The target was a DUF433 domain-containing protein.

Target sequence: MSEDLLSRITIEPGKRGGKPCVRGIRITVADVLGWLAAGESPDSILSYHPDLEPDDILACLAYGAREVDHPPVVIAA

Starting minibinder sequence: PLEEFYRFMGDEPIFLHHMNKHLREMSSDPRERREVMREIRRLLDEADDDEEAARVMRRLGRLFIRLLEEGASAEEIIRAIREFLRRQ

Here is the predicted structure of the unmutated complex.
Amino acid sequence: MSEDLLSRITIEPGKRGGKPCVRGIRITVADVLGWLAAGESPDSILSYHPDLEPDDILACLAYGAREVDHPPVVIAA
Amino acid sequence: PLEEFYRFMGDEPIFLHHMNKHLREMSSDPRERREVMREIRRLLDEADDDEEAARVMRRLGRLFIRLLEEGASAEEIIRAIREFLRRQ
């Protein structure tokens, strides 16, 4: 796991509800992963969000991989 | 398409994502489009909290939707957005 990439992810109380964001920008990890899941390419995301850098997308992926790499929290229905 | 913009009102990254995409499809100048998107991001990042950012985004979103309804060109929309930003 690249610790350099993960350092790009910031958590600030009061910014986007405390969700993980990219380098203090008001773009969350969830936003980036959601765009990728919707079929947007990394190049397309970067073109629509000029403040993002290529490593930011990798950082969001690394963050997500770390977060799911532990036992799931089961929510009973 | 205008229904989707109303649905994303207040969700600044999603709204801006679709707005930029729509302006590209309207044949906007890529350089001017990138510049205005950066200017919008700066304004939103200057907000004191999430509620202020959402208020700014709603005002911008209403302007954008109104211009689309009026049949404005991509160039007219970018110009109007820049004027909006200058007054903030």
């Amino acid at each position: 796991m690249s610790e350099d990439l993960l350092s790009r992810i910031t958590i600030e109380p009061g910014k986007r509800g405390g969700k993980p964001c990219v380098r203090g920008i008001r773009i969350t990890v969830a936003d980036v992963l959601g765009w990728l899941a919707a079929g947007e390419s990394p190049d397309s995301i970067l073109s629509y969000h000029p403040d993002l850098e290529p490593d930011d997308i990798l950082a969001c992926l690394a963050y997500g991989a770390r977060e799911v790499d532990h036992p799931p929290v089961v929510i009973a229905a | 398409p205008l229904e989707e913009f109303y649905r994303f009102m207040g969700d600044e990254p999603i709204f801006l994502h679709h707005m930029n995409k729509h302006l590209r499809e309207m044949s906007s100048d890529p350089r001017e489009r990138r510049e205005v998107m950066r200017e919008i991001r700066r304004l939103l990042d200057e907000a004191d909290d999430d509620e202020e950012a959402a208020r700014v985004m709603r005002r911008l979103g209403r302007l954008f939707i109104r211009l689309l309804e009026e049949g404005a060109s991509a160039e007219e929309i970018i110009r109007a957005i820049r004027e909006f930003l200058r007054r903030q």

All structures, and all judgments of whether a substitution strengthened, weakened or preserved binding, were computed rather than measured.

The first candidate carried E12I, in the binder's second helix, and came out behind the starting design in the prediction. The glutamate had rested against target R26 and formed a salt bridge with it. With isoleucine, the complex could not be modelled reliably, so the loss of charge pairing was only an inferred cause. The starting design remained the template, the best design so far and the basis for the next candidate.

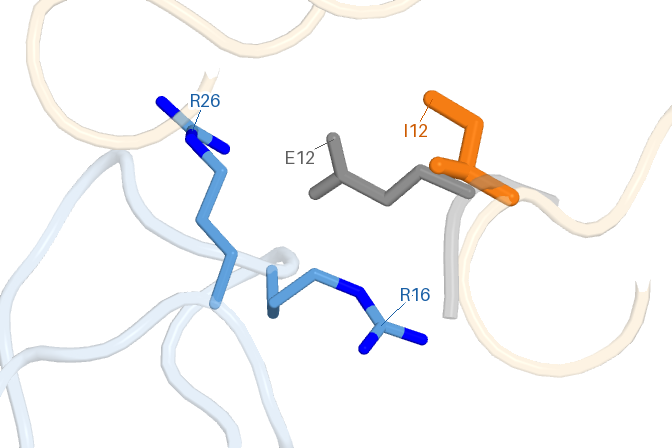
Binder substitution E12I beside target R16 and R26, with the old side chain in gray, the new one in orange and target residues in blue. Each close-up shows one of several predicted models, with close polar atoms joined by dashes; the description keeps to bonds found in a majority of the models.

R24K, farther along the same helix, was predicted to be tolerated. The arginine had lain against target Y48 and hydrogen-bonded to it, whereas the shorter lysine only grazed it. That hydrogen bond therefore appeared to contribute little, and the template was unchanged.

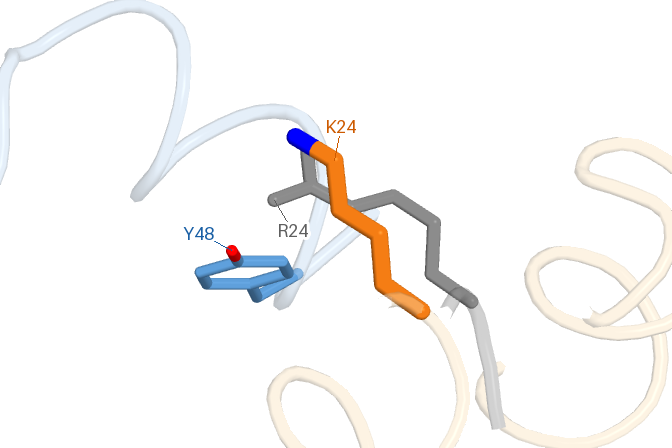
Binder substitution R24K beside target Y48.

I14Q, also in the second helix, was predicted to boost binding greatly. Isoleucine had made only marginal contact with target W35. Glutamine settled against that tryptophan and formed hydrogen bonds with both W35 and target D31. An amide can donate and accept hydrogen bonds, so it probably satisfied polar groups that a hydrocarbon side chain could not. Although binder E12 lost its close packing with target R26, this candidate became the template.

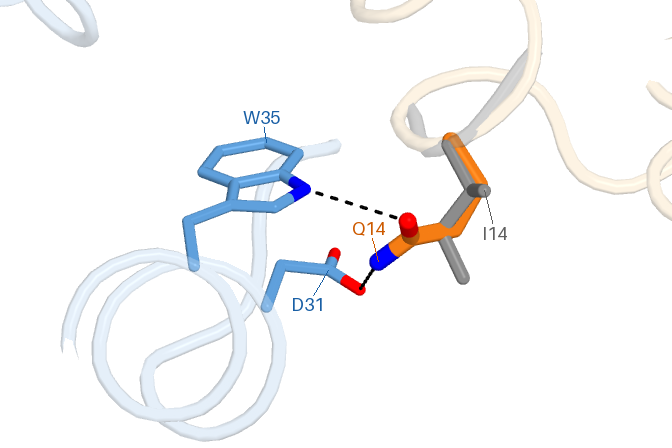
Binder substitution I14Q with target D31 and W35.

On this background, E12L came out far behind in the prediction. In the template, the glutamate formed salt bridges with target R16 and R26; the leucine variant yielded no trustworthy arrangement of the two chains. As with isoleucine, an aliphatic group seemed a poor replacement for a carboxylate facing arginines, and E12 was retained.

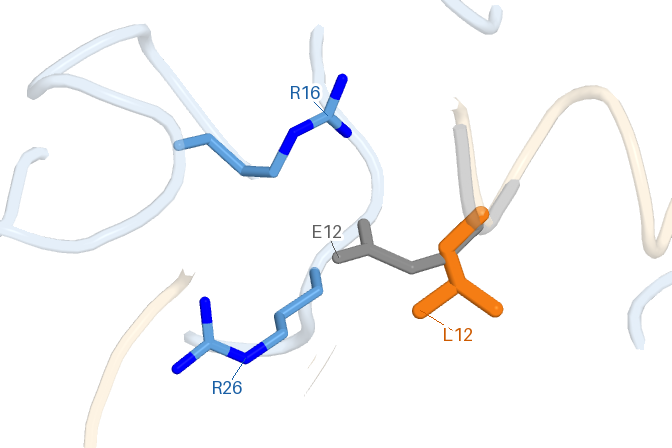
Binder substitution E12L with target R16 and R26.

N20G, in the second helix, was predicted to improve binding. The asparagine had touched target Y48 and hydrogen-bonded to its backbone, while glycine scarcely reached it. Elsewhere, however, binder H17 gained contact with target I45, and binder R41 with target I25. Glycine usually destabilizes a helix, but removing the side chain may have let the binder sit more closely against these hydrophobic residues. N20G joined I14Q in the template.

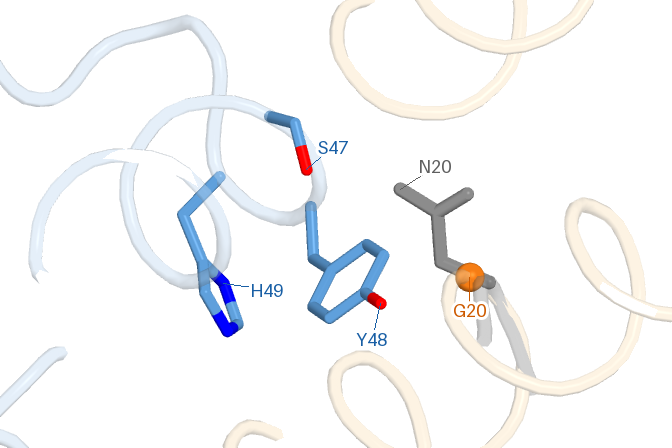
Binder substitution N20G near target S47, Y48 and H49.

E12W was predicted to be severely damaging. Tryptophan lay against target R26 but could not reproduce the glutamate's salt bridge. Packing was also lost between binder H17, R41 and A53 and target H49, I25 and R26, respectively, although binder R24 gained a hydrogen bond to target S44. The bulky, uncharged ring apparently disturbed the wider interface, and the candidate was discarded.

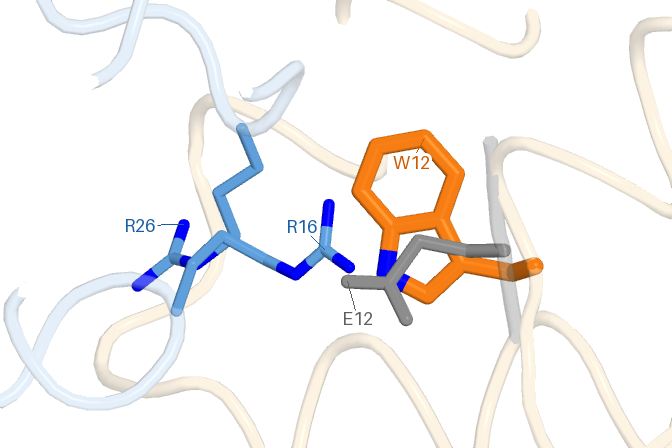
Binder substitution E12W with target R16 and R26.

D45Q, in the third helix, came out level with the template in the prediction. Like aspartate, glutamine contacted target I25 and hydrogen-bonded to the backbone of target R26. It added packing against R26 and a hydrogen bond to the backbone of target G24. Meanwhile, binder H17 parted from target I45, and binder R41 from target I25. The gains and losses may have cancelled, and D45 stayed.

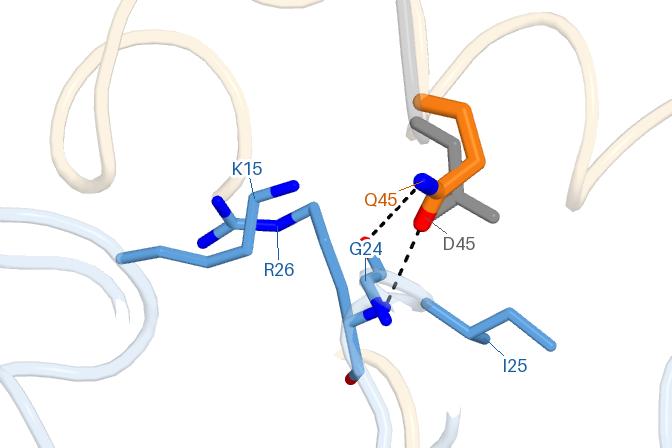
Binder substitution D45Q among target K15, G24, I25 and R26.

M37Y, in the same helix, was predicted to impair binding. Methionine had rested on target P50. Tyrosine kept that contact, reached target H49 and D51, and hydrogen-bonded to H49. Binder R24 also gained a hydrogen bond to target S47, but binder H17, R24 and R38 lost their packing with target I45, Y48 and P50, respectively. The rigid ring plausibly won its local contacts at the expense of the surrounding fit, and the template kept methionine.

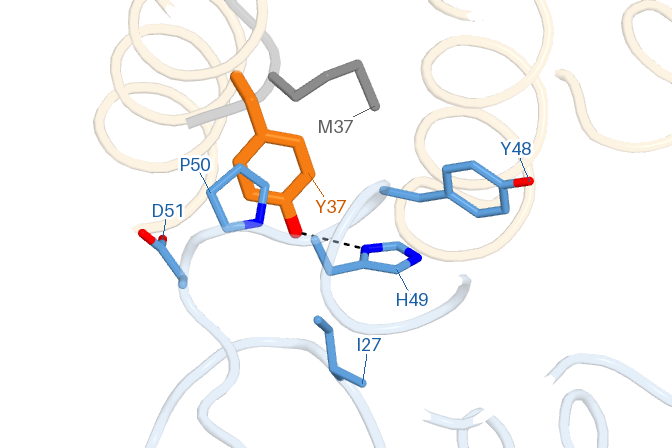
Binder substitution M37Y with target I27, Y48, H49, P50 and D51.

The charge reversal E12R was predicted to diminish binding sharply. Where glutamate had paired with target R26, arginine placed a positive charge beside it. Binder D11 also lost its salt bridge to target R16, and binder R41 and D45 drew away from target I27 and I25, respectively. A new salt bridge between binder R41 and target D51 did not appear to offset these losses or the likely repulsion, and the substitution was dropped.

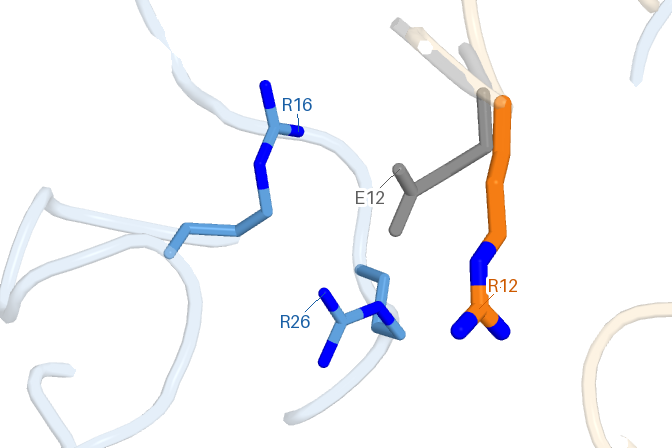
Binder substitution E12R with target R16 and R26.

L44Y, in the third helix, was predicted to be harmful. Leucine had only brushed target R26, whereas tyrosine pressed against it and hydrogen-bonded to it through its own backbone. The backbone of binder A47 also bonded to R26, and binder R41 to target H49. However, the salt bridges from binder D11 and E12 to target R16 and R26, respectively, disappeared, as did the hydrogen bond from binder Q14 to target D31. As at binder position 37, a larger ring seemed to displace existing interactions, and it was not adopted.

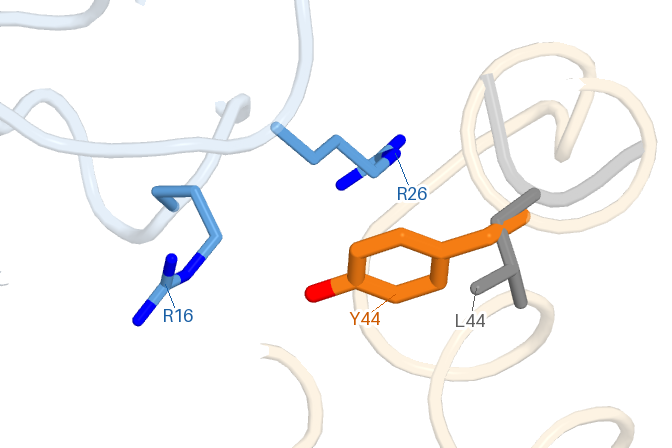
Binder substitution L44Y near target R16 and R26.

The combination R24K/D50E/A53R, spanning the second and fourth helices, was predicted to be harmless. Binder K24 touched target Y48 without the former hydrogen bond. Binder E50 preserved the salt bridge to target R26 but gave up the aspartate's contact with target K15 and its hydrogen bonds to the backbone of target R16 and G17. Binder R53 lay against R26, as alanine had, while bringing a like charge close. Packing with target I25, D31 and I45 also thinned. These mostly unfavorable changes did not explain the neutral outcome, and the template stood.

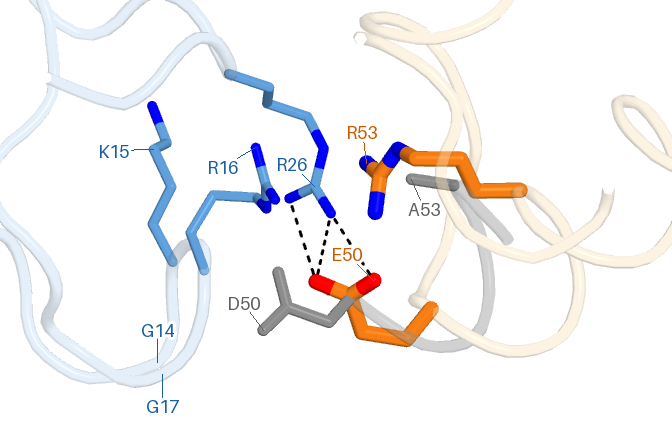
Binder substitutions D50E and A53R with target G14, K15, R16, G17 and R26.

R41M, in the third helix, left predicted binding about the same. Arginine had stretched across target I25, I27 and D51, while methionine touched only I27. Binder E12 gained a salt bridge to target R16, and binder K21 packed against target E40, which may have compensated. A positive charge thus seemed dispensable at binder position 41, though the template was not replaced.

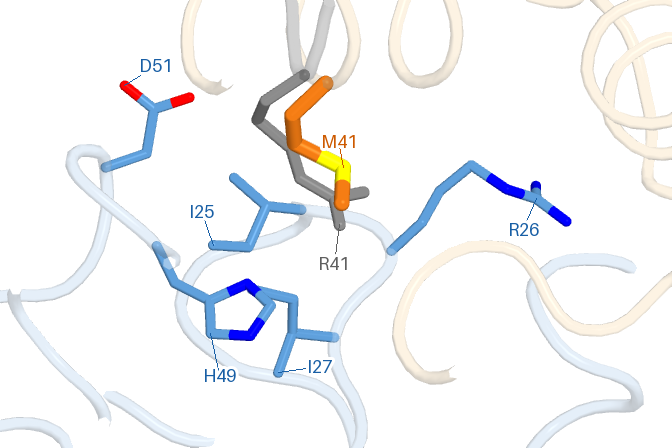
Binder substitution R41M among target I25, R26, I27, H49 and D51.

E12K fell far behind the template in the prediction. It removed the carboxylate that had paired with target R26, and no dependable model of the complex emerged. Repulsion was a reasonable inference, but since uncharged replacements had also fared badly, the common factor was the missing negative charge. Glutamate was again retained.

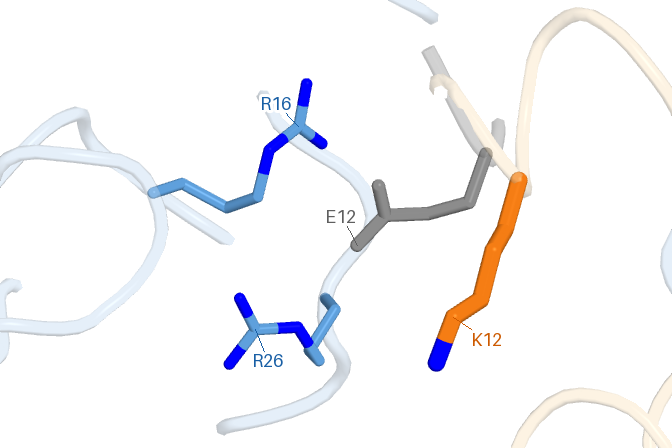
Binder substitution E12K with target R16 and R26.

R24K/R41Q/D49S, which altered the second helix, the third helix and the following loop, came out ahead in the prediction. Binder K24 stayed against target Y48 without a hydrogen bond, and binder Q41 kept contact with target I25 and I27 but not D51. Binder S49, like the aspartate before it, only skimmed target R26. The salt bridge from binder E12 to R26 and the hydrogen bond from binder Q14 to target D31 were lost, so the contacts offered no clear reason for the gain. R24K alone had been neutral on the starting design and the other two were never isolated, so none could be credited individually. All three entered the template.

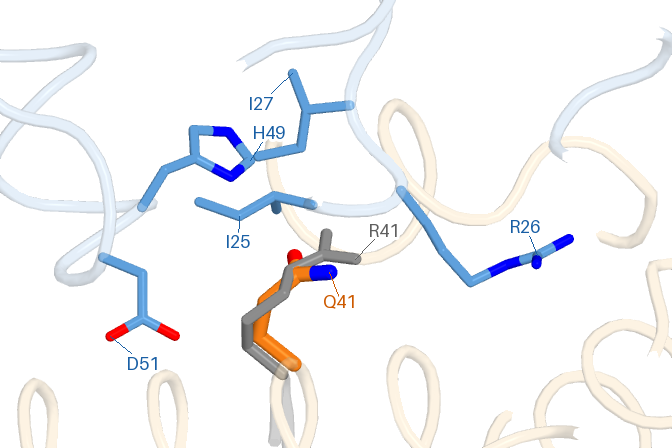
Binder substitution R41Q among target I25, R26, I27, H49 and D51.

L44V was predicted to be tolerated on this template. Valine, like leucine, made only glancing contact with target R26, suggesting that a compact aliphatic residue fitted where tyrosine had not. Binder E12 and Q14 recovered their bonds to target R26 and D31, respectively, and binder P13 reached target I27, while binder H17 lost contact with target I45. These shifts brought no net predicted benefit, and leucine stayed.

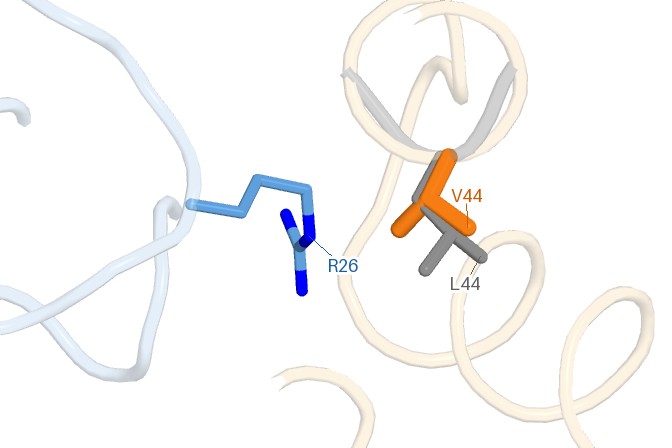
Binder substitution L44V beside target R26.

D48E, in the loop between the third and fourth helices, was predicted to be harmless. Neither acid made lasting contact with the target, so lengthening the side chain while keeping its charge presumably mattered little. The substitution was not carried forward.

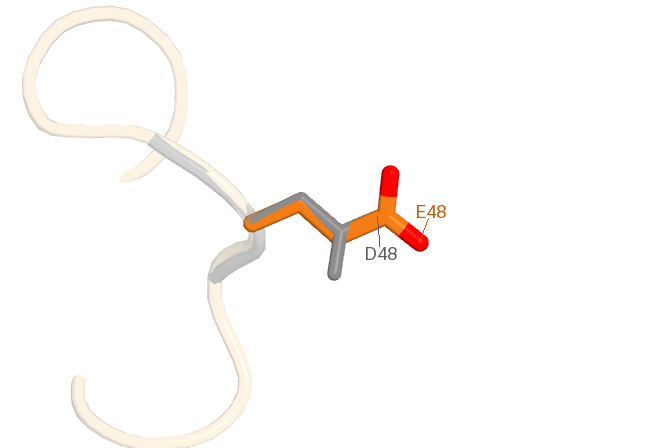
Binder substitution D48E, with no target residue close enough to be drawn.

V56I, in the fourth helix, came out even with the template in the prediction. Neither valine nor isoleucine engaged the target consistently, which probably explained why the added bulk made little difference. Valine was kept.

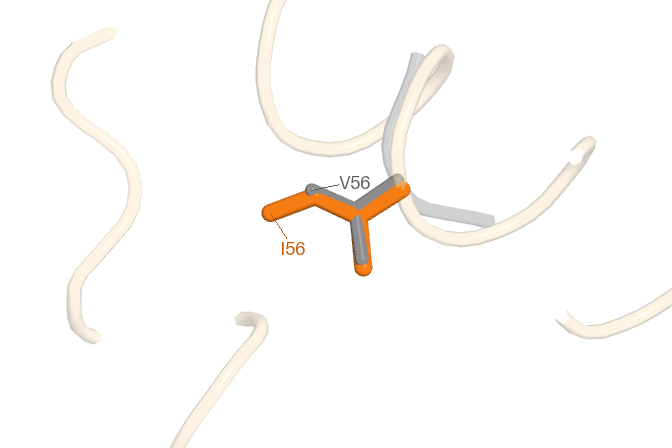
Binder substitution V56I, with no target residue near enough to be shown.

The best design overall was I14Q/N20G/R24K/R41Q/D49S, which came out far ahead of the starting design in the prediction and had a confidently modelled interface.

Final sequence: PLEEFYRFMGDEPQFLHHMGKHLKEMSSDPRERREVMREIQRLLDEADSDEEAARVMRRLGRLFIRLLEEGASAEEIIRAIREFLRRQ

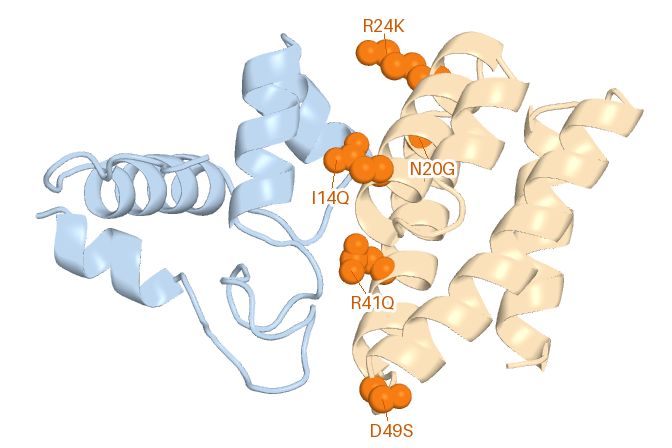
The whole final complex, with the target in pale blue, the binder in pale orange and the side chains that differ from the start as orange spheres.

Taken together, the predictions favored a binder whose second helix combined packing and hydrogen bonding around target W35 and Y48. Glutamine at binder position 14, bonded to W35, gave the clearest single gain, and glycine was preferred to asparagine at position 20. In the final model, binder P13 lay against target R16, D31 and W35, binder H17 hydrogen-bonded to target E40 and H49, and binder K21 paired with E40, although these three were never varied. Binder position 24 accepted either arginine or lysine beside Y48.

Along the binder's third helix, the predictions favored flexible or modestly sized side chains: methionine at 37 against target P50, glutamine, arginine or methionine at 41 over target I27, leucine or valine at 44, and aspartate or glutamine at 45 to meet the backbone of target R26. Binder R38 and R42, also unvaried, formed salt bridges with target D51.

Opposite target R16 and R26, the predictions favored negative charge. Binder position 50 paired with R26 as either acid, and glutamate at position 12 was preferred to every replacement tried. Because the E12 salt bridge was absent from the final model, that preference may have reflected general electrostatic complementarity more than one fixed bond. The predictions argued against hydrophobic or basic residues at binder position 12, and against tyrosine at 37 or 44, where new local contacts came with losses elsewhere in the interface.